Target, a bacterial 4Fe-4S ferredoxin-type domain-containing protein: MRKLDATRLDRAGLNLQAVFDLDRLPAPLAADLRARFDPARRYRQLILIGHAGRTLWSALQAEGASGPATDDPIDDFSVRTVERWLAEQFAGEETEATRAPEEAGRKEEHGAGGEADAADAAPRHAIIYPGEHAVGLQALGKLAGWHRPSPLMIGIDERWGTWFAYRVALLADIDLEPTAPVRGASPCARCAERFCAAACPAGALDGAAFALDKCVAWRKRPDSPCRTTCLARLACPVGAEHRYEEAQIRHTYSRSLQAIERYCP

Starting design, a 73-residue minibinder: MKRFTKREQKYFAYALFRFFIDGDQSNFSEKKADRIASLFRQFLEKNPGVKMTDDEFIDRFREYLYKNARIIR

Predicted structure:
Amino acid sequence: MRKLDATRLDRAGLNLQAVFDLDRLPAPLAADLRARFDPARRYRQLILIGHAGRTLWSALQAEGASGPATDDPIDDFSVRTVERWLAEQFAGEETEATRAPEEAGRKEEHGAGGEADAADAAPRHAIIYPGEHAVGLQALGKLAGWHRPSPLMIGIDERWGTWFAYRVALLADIDLEPTAPVRGASPCARCAERFCAAACPAGALDGAAFALDKCVAWRKRPDSPCRTTCLARLACPVGAEHRYEEAQIRHTYSRSLQAIERYCP
Amino acid sequence: MKRFTKREQKYFAYALFRFFIDGDQSNFSEKKADRIASLFRQFLEKNPGVKMTDDEFIDRFREYLYKNARIIR
């Protein structure tokens, strides 16, 4: 069992990592993940990877025009980085295995191909997010201790504020040390100021639940201050030093608005 | 393609934000939105004219997404 080597991930700004043993997740969640993504029970661990703060966007921008054209540059960069990282983890595992005394005592029987050879050729990981599936990322984030309740439809962390996101979830046939949950409470449990509610021009945070219909209606107005940003999210002081760059905010919020306008004109 | 009614647009927007992104708006793309719109149309076709509360609708569509994501592959 090896400790996760996060060097490549942290350098790219994918600086949130959590390793779960699939068999130790809450039973309903484990059963669902197995049934949908691993019916053959090939994988031992789920790895959740996120970014917090400004580094991911900077790393993406530094990759520059040489990067491939894509509809979702953040997802594609995240997946490429994780795939390279996984290759390093599997290579490191292979190096440890070749030093094991077990191989010194085994006969070499190359003609005994079959299920073992096919299993060795089978994929050792599966990316389940990004992808076509609803994975339950917030539930996993709560188990990791990253996601605390906020009045927005997103989580909040004591260090990072709302300026973090889930980027990759994957299943792997690997044996890494499981991650202890980050301890703490929601900053919002002690927040009297509610700067987010005061800053929301749509009044979407005035009630007990986030009023998405008010938010969407306000964002669709041609001169709305919310077309490419969220003033409520910006107003929160928690983790403000980690706030995404304006260009990243504009990128993501303009894309969500385009989706709204396509299907909810 | 058939446009969503006003009521359907309300529920589609809610599903888009609540279930597709798991609450993180930075995961949006047109591709993901088109994907969930396809699943939403399928769900509506299978549940025509059925009387449901708003909470029932959202819960049933959430379950539909979970079950039918594999079929789309």
């Amino acid at each position: 069992m090896r400790k996760l080597d996060a060097t490549r991930l942290d350098r790219a700004g994918l600086n949130l990592q959590a390793v779960f043993d699939l068999d130790r997740l809450p039973a309903p969640l484990a059963a669902d993940l197995r049934a949908r993504f691993d019916p053959a029970r090939r994988y031992r661990q789920l790895i959740l990877i996120g970014h917090a703060g400004r580094t991911l966007w900077s790393a993406l921008q530094a990759e520059g025009a040489s990067g491939p054209a894509t509809d979702d540059p953040i997802d594609d960069f995240s997946v490429r980085t994780v795939e390279r990282w996984l290759a390093e983890q599997f290579a490191g595992e292979e190096t440890e295995a070749t030093r094991a005394p077990e191989e010194a005592g085994r006969k070499e029987e190359h003609g005994a191909g079959g299920e073992a050879d096919a299993a060795d050729a089978a994929p050792r990981h599966a990316i389940i997010y990004p992808g076509e599936h609803a994975v339950g990322l917030q539930a996993l984030g709560k188990l990791a201790g990253w996601h605390r309740p906020s009045p927005l439809m997103i989580g909040i962390d004591e260090r990072w504020g709302t300026w973090f996101a889930y980027r990759v979830a994957l299943l792997a046939d690997i044996d890494l040390e499981p991650t202890a949950p980050v301890r703490g409470a929601s900053p919002c449990a002690r927040c009297a100021e509610r700067f987010c509610a005061a800053a929301c021009p749509a009044g979407a945070l005035d009630g007990a639940a986030f009023a998405l219909d008010k938010c969407v209606a306000w964002r669709k107005r041609p001169d709305s201050p919310c077309r490419t940003t969220c003033l409520a999210r910006l107003a929160c002081p928690v983790g403000a030093e980690h706030r995404y760059e304006e260009a990243q905010i504009r990128h993501t919020y303009s894309r969500s608005l385009q989706a709204i306008e396509r299907y909810c004109p | 393609m058939k446009r969503f009614t006003k009521r359907e647009q309300k529920y589609f927007a809610y599903a888009l934000f609540r279930f597709f992104i798991d609450g993180d708006q930075s995961n949006f793309s047109e591709k993901k939105a088109d994907r969930i719109a396809s699943l939403f149309r399928q769900f509506l076709e299978k549940n025509p004219g059925v009387k449901m509360t708003d909470d029932e609708f959202i819960d049933r569509f959430r379950e539909y997404l979970y079950k039918n994501a594999r079929i789309i592959r």

The site combines a largely helical patch around target Leu212, Arg262 and Tyr263, strand residues such as Tyr129 and Arg167, and a stretch running from Glu132 to Gln138. The binder meets it with three helices and their adjoining loops. All structures and binding changes here are computed, not measured. Mutations always refer to the binder, and the baseline is the best design so far.

Problem. Gln9, in the binder's first helix, rests against target Cys264. Is the Q9S variant likely to gain or lose affinity?

Solution. It is likely to lose affinity, and the baseline stands. Serine still touches Cys264 and adds a hydrogen bond to the backbone of target Tyr263. That bond may not compensate for the shorter side chain.

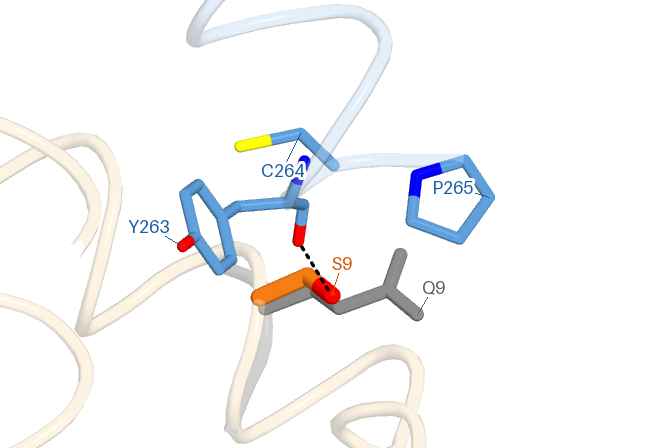
Q9S beside target Tyr263, Cys264 and Pro265, with the old side chain gray, the new one orange and target residues blue. Throughout, dashed lines are the polar contacts of just the one model drawn; a bond that most other predictions lack is treated as absent in the text.

Problem. Ala33, in the binder's second helix, lies against target Tyr263. Rate A33V as a modification.

Solution. Beneficial, most likely, and it enters the baseline. Valine keeps the Tyr263 contact and also reaches target Ala259. Its branched hydrocarbon probably fills nonpolar space that alanine leaves empty.

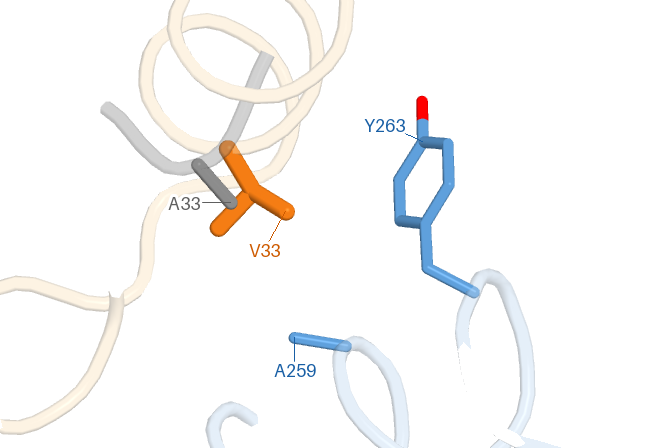
A33V with target Ala259 and Tyr263.

Problem. Binder Asp22, late in the first helix, touches target Leu137 and hydrogen-bonds to its backbone. Loop residue Ser29 contacts target Asp71. What is the verdict on D22S/S29D?

Solution. Detrimental, by prediction, so neither is kept. Ser22 instead forms a backbone-to-backbone bond with target Tyr166, while Asp29 only grazes target Arg255. Losing the hold on Leu137 could hurt, as could placing an acid near Asp71; this trial cannot separate them.

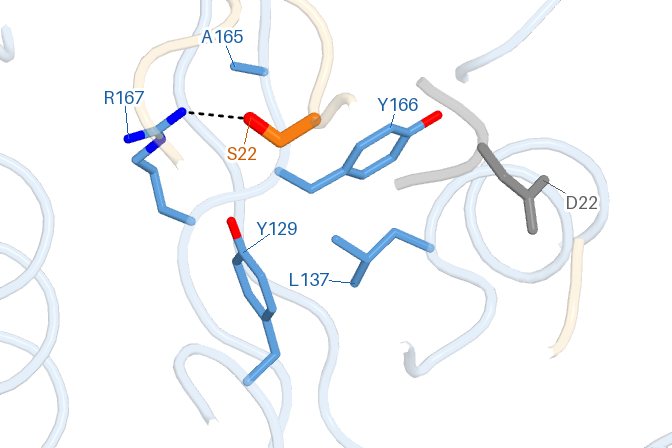
D22S near target Tyr129, Leu137, Tyr166 and Arg167, with the old binder laid onto the new pose.

Problem. In the binder's first helix, Arg18 contacts target Met153 and Phe19 contacts target Ala134. Loop residue Asn27 hydrogen-bonds to target Tyr129 and Arg167. Glu30, in the second helix, forms a salt bridge with target Arg262 and a backbone bond with target Asp71, whose negative charge lies close to its own. Estimate whether R18K/F19Y/N27Q/E30V improves, impairs or maintains binding.

Solution. It likely maintains binding, and the baseline is unchanged. Lys18 still meets Met153, and Gln27 keeps Tyr129 while trading Arg167 for target Asp75. Tyr19 and Val30 make no lasting contact. Relief from the repulsion with Asp71 may offset the lost salt bridge.

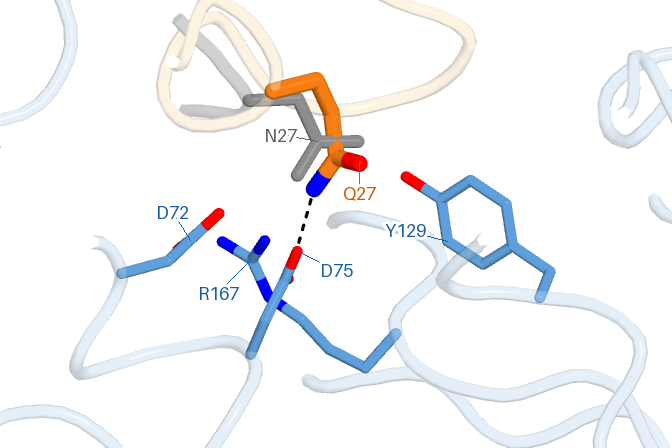
N27Q among target Asp72, Asp75, Tyr129 and Arg167.

Problem. Binder loop residue Gln25 leans on target Tyr253. Which should bind more tightly, the Q25K variant or the baseline?

Solution. The baseline is predicted to, and it stays. Lysine retains the Tyr253 contact, though binder Lys6 loses a distant bond to the backbone of target Pro265. The local contacts do not explain the decline, but a positive charge may sit poorly near target Arg233.

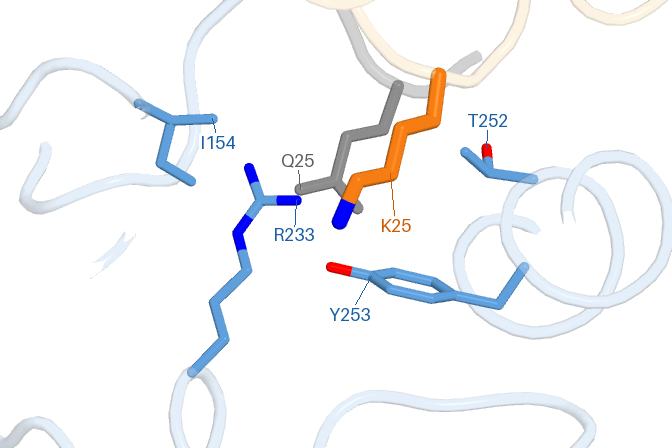
Q25K with target Ile154, Arg233, Thr252 and Tyr253.

Problem. Arg70, in the binder's terminal loop, has no persistent target contact in the current baseline. Assess whether R70L is likely to gain or lose affinity.

Solution. Likely neither; affinity probably holds, and arginine stays. Leu70 forms a backbone-to-backbone bond with target Ala134. Such a bond needs no particular side chain, and it comes with other contacts gained and lost elsewhere.

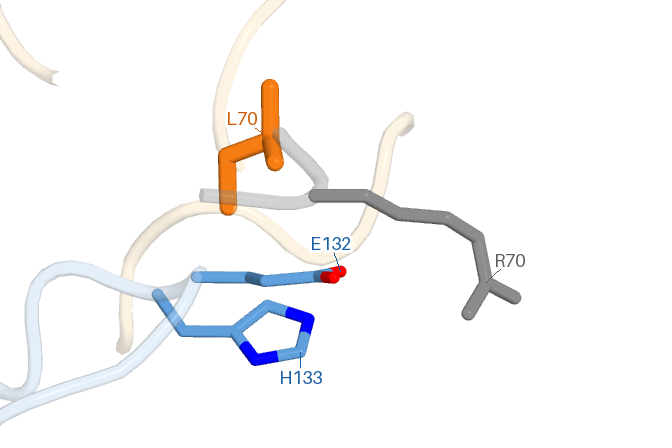
R70L near target Glu132 and His133, with the old binder laid onto the new pose.

Problem. In the binder's first helix, Ala13 brushes target Leu212, Val216 and Cys264, and Leu16 brushes target Ala259. In the second, Glu30 pairs with target Arg262 beside Asp71, and Lys32 forms salt bridges with target Asp72 and Asp75. Rate A13I/L16W/E30N/K32R.

Solution. Most likely harmful, so the set is dropped. Ile13 and Trp16 press more fully on the same neighbors, and Asn30 hydrogen-bonds to Arg262. Arg32 keeps Asp75 but exchanges Asp72 for the backbone of target Gly131. The lost charge pairs or crowding by the larger residues could outweigh the added packing.

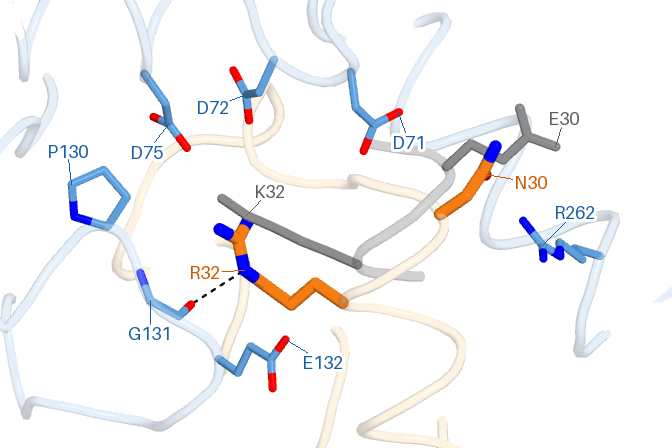
K32R and E30N with target Asp71, Asp72, Asp75, Gly131 and Arg262.

Problem. Binder Gly23, ending the first helix, lightly touches target Tyr129, Leu137 and Tyr166. In the following loop, Gln25 contacts target Tyr253, and Ser26 touches target Thr252 and hydrogen-bonds to target Arg167. Glu30 still sits by target Asp71 and Arg262. Verdict on G23Q/Q25G/S26G/E30M?

Solution. The predicted effect is beneficial, and all four are carried forward. Gln23 meets target Ala134 and bonds to the backbone of target Val135, while the glycines give up most of their predecessors' contacts. Met30 lies along target Gln258, Ala259 and Arg262. Methionine may help by adding packing without repelling Asp71, and glycines may let the loop settle, but no mutation can be credited alone.

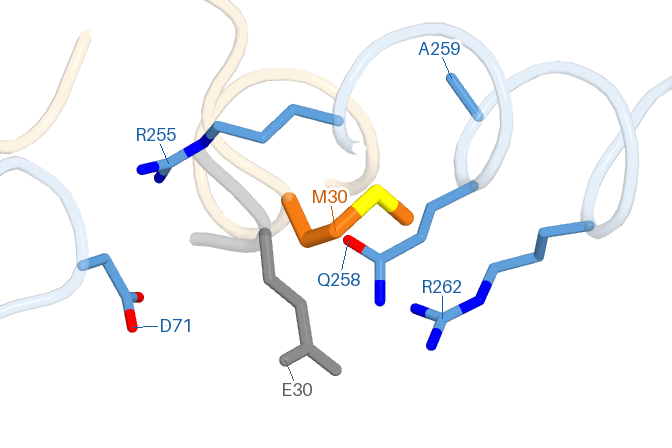
E30M among target Asp71, Arg255, Gln258, Ala259 and Arg262.

Problem. Ala69, in the binder's terminal loop, only skims target Glu132 and His133. Estimate whether A69Y improves, impairs or maintains binding.

Solution. It likely improves binding and joins the baseline. Tyrosine settles against target His133 and Ala134. Its ring probably covers loop surface beyond a methyl group's reach, enough to outweigh a lost hydrogen bond between binder Tyr66 and target Asp32.

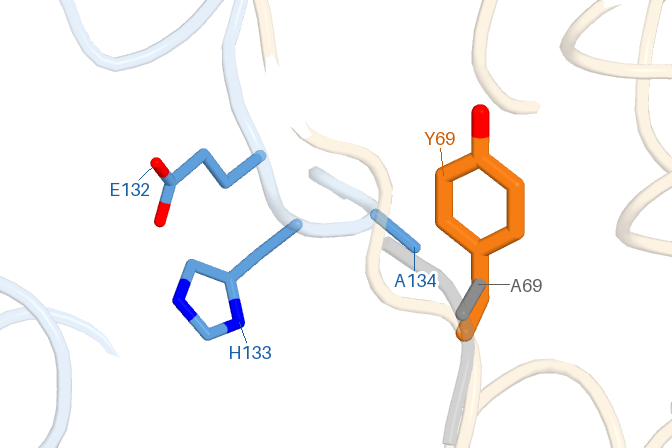
A69Y beside target Glu132, His133 and Ala134.

Problem. Lys6, early in the binder's first helix, bonds to the backbone of target Pro265 but lies near the like charge of target Lys220. Compare K6Q with the baseline: which binds more tightly?

Solution. Neither; they look equivalent in the prediction, so lysine remains. Glutamine scarcely touches Pro265. Giving up both a hydrogen bond and a repulsion may be an even trade.

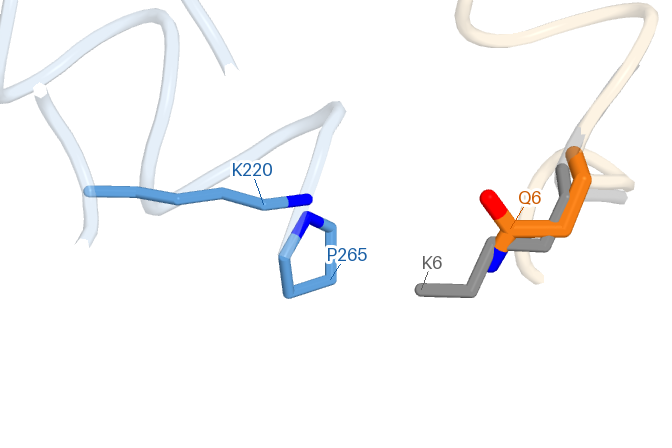
K6Q with target Lys220 and Pro265.

Problem. Binder Asp22 now forms backbone-to-backbone bonds with target Leu137 and Gln138 and rests against Gln138. Is D22M likely to gain or lose affinity?

Solution. Affinity probably holds, and the baseline keeps aspartate. Methionine preserves those bonds and the packing. In this baseline, the position seems to work through its main chain, with no need for a negative charge.

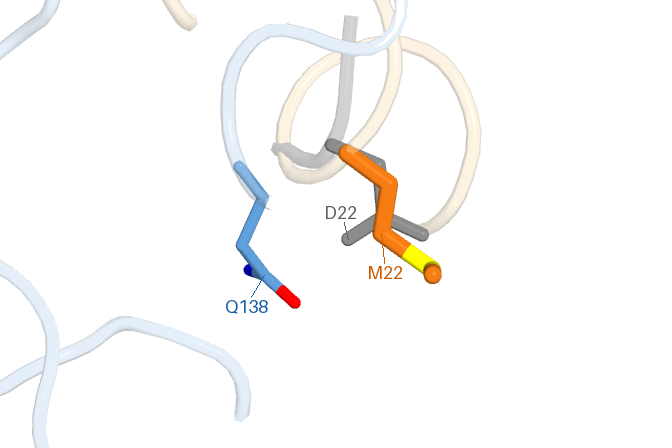
D22M beside target Gln138.

Problem. Ile21, in the binder's first helix, sits against target Met153 and Ile154. How would you rate I21Q?

Solution. Neutral, most likely, and it is not adopted. Glutamine keeps only Ile154, while binder Asp24 gains a salt bridge and a backbone bond with target Arg167. Rearranged polar contacts in the loop may make up for the reduced nonpolar packing.

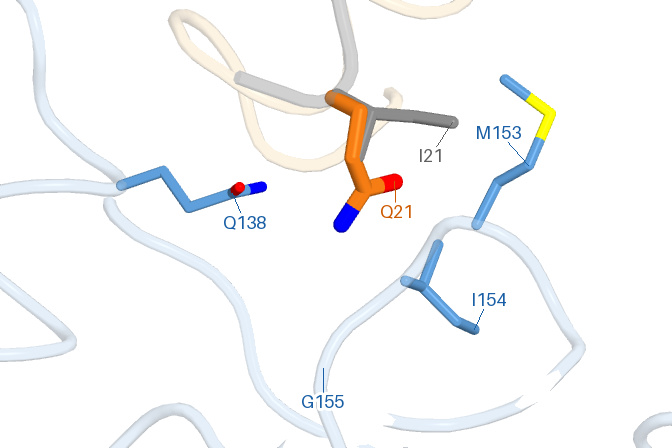
I21Q with target Gln138, Met153, Ile154 and Gly155.

Problem. Binder Gln23 contacts target Ala134 and Val135 and bonds to the backbones of Val135 and Gly136. Binder Tyr69 covers target His133 and Ala134. What is the verdict on Q23S/Y69F?

Solution. Beneficial in the model, and both enter the baseline. Ser23 touches the target only lightly. Phe69 keeps the same packing, suggesting that the hydroxyl is dispensable. Tyr66, in the binder's third helix, gains a bond to target Asp32 and contacts with target Arg36 and Val135. The smaller serine may make room for it, though neither mutation is tested alone.

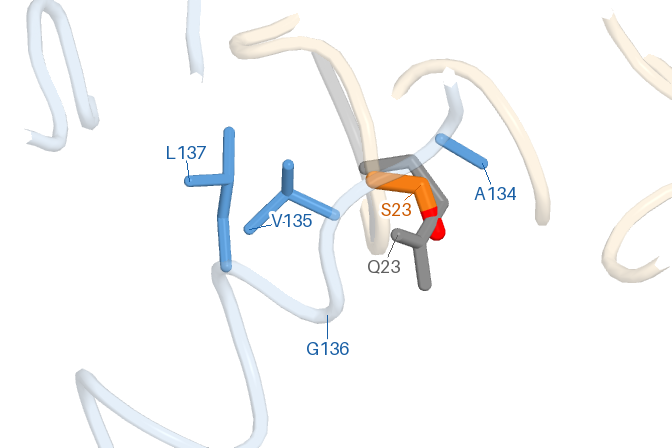
Q23S along target Ala134, Val135, Gly136 and Leu137.

Problem. Binder Lys10, in the first helix, forms a salt bridge with target Asp213, and Leu16 grazes target Ala259. Asp22 hydrogen-bonds to target Gln138 alongside its main-chain pairing. Asp34, in the second helix, pairs with target Arg262 and bonds to Tyr263. Estimate whether K10F/L16A/D22Q/D34S improves, impairs or maintains binding.

Solution. It likely impairs binding and is discarded. Phe10 merely rests on Asp213, and Ala16 loses contact. Gln22 keeps the main-chain pairing without the additional Gln138 bond, and Ser34 holds only Tyr263. The missing salt bridges are a plausible cause, though binder Phe17 and Arg18 also lose interactions with target Met153.

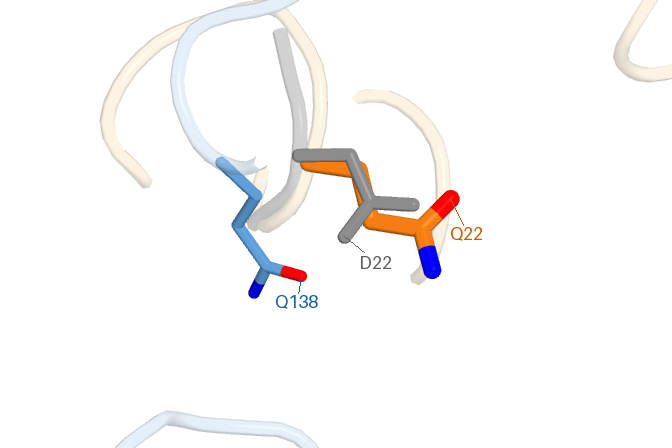
D22Q beside target Gln138.

Problem. Binder Ala13 lightly contacts target Leu212, Val216 and Cys264. Binder Arg70 now forms a salt bridge with target Glu132 and lies against His133. Which should bind more tightly, A13D/R70H or the baseline?

Solution. The baseline, by a wide predicted margin, so it stays. The pose shifts: Asp13 contacts Cys264, His70 meets target Arg36, His133 and Ala134, and binder Phe4 leaves target Tyr263. An acid among nonpolar residues is the likelier culprit, since replacing Arg70 was tolerated earlier. However, that baseline lacked the Glu132 bridge, so its loss may matter too.

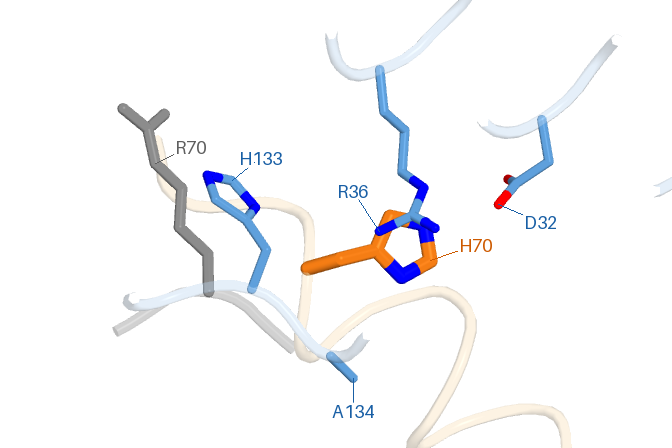
R70H near target Asp32, Arg36, His133 and Ala134, with the old binder laid onto the new pose.

Problem. Binder loop residue Asp24 rests on target Tyr129 and hydrogen-bonds to it through the binder's backbone. Assess whether D24G is likely to gain or lose affinity.

Solution. It is likely to lose a great deal, and aspartate stays. Gly24 leaves Tyr129 and only brushes target Ile154, Phe164, Ala165, Tyr166 and Arg233. Binder Tyr14 also loses its bonds to target Leu212 and Asp213. Three consecutive glycines may leave the loop too loose to hold its place.

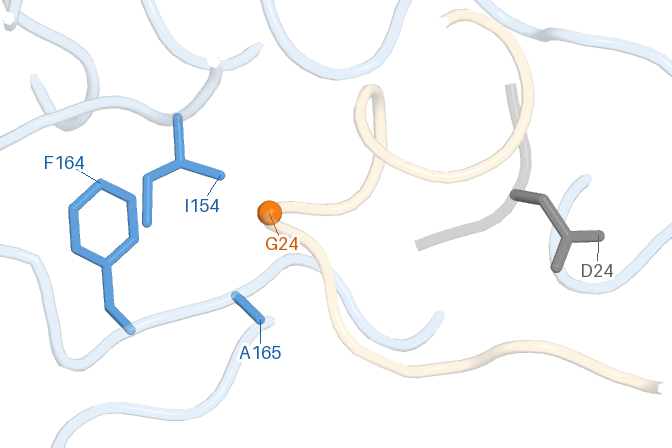
D24G near target Ile154, Phe164 and Ala165, with the old binder laid onto the new pose.

The best design overall carries G23S/Q25G/S26G/E30M/A33V/A69F. It is predicted to bind far better than the start, with a confidently modelled interface.

Final design: MKRFTKREQKYFAYALFRFFIDSDGGNFSMKKVDRIASLFRQFLEKNPGVKMTDDEFIDRFREYLYKNFRIIR

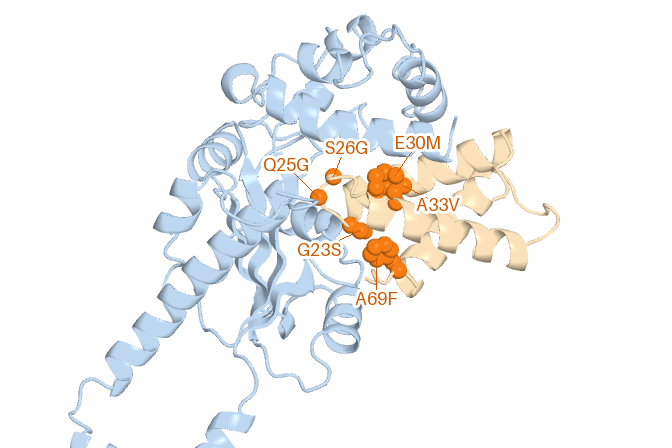
The final complex, with the target pale blue, the binder pale orange and side chains that differ from the start as orange spheres.

The predictions favor nonpolar cover for the target's helical patch. Binder Phe4, Phe12, Val33 and Ala37 surround target Tyr263, and Phe17 spans target Met153, Leu212 and Ile260. At the target's His133 and Ala134, they favor an aromatic ring at binder position 69. Valine at 33 and a ring at 69 have the most direct support; methionine at 30, serine at 23 and glycines at 25 and 26 are supported only in combination.

The favored design also keeps polar anchors: binder Lys10 and Tyr14 with target Asp213, Asp34 with target Arg262, Tyr66 with target Asp32, Arg70 with target Glu132, and the main chain at 22 with target Leu137 and Gln138. Binder positions 6, 21 and 22 tolerate the single substitutions tried. The predictions argue strongly against glycine at 24, plainly against serine at 9 and lysine at 25, and, on evidence from combined mutations, against an acid at 13 or removing the salt bridges at 10 and 34.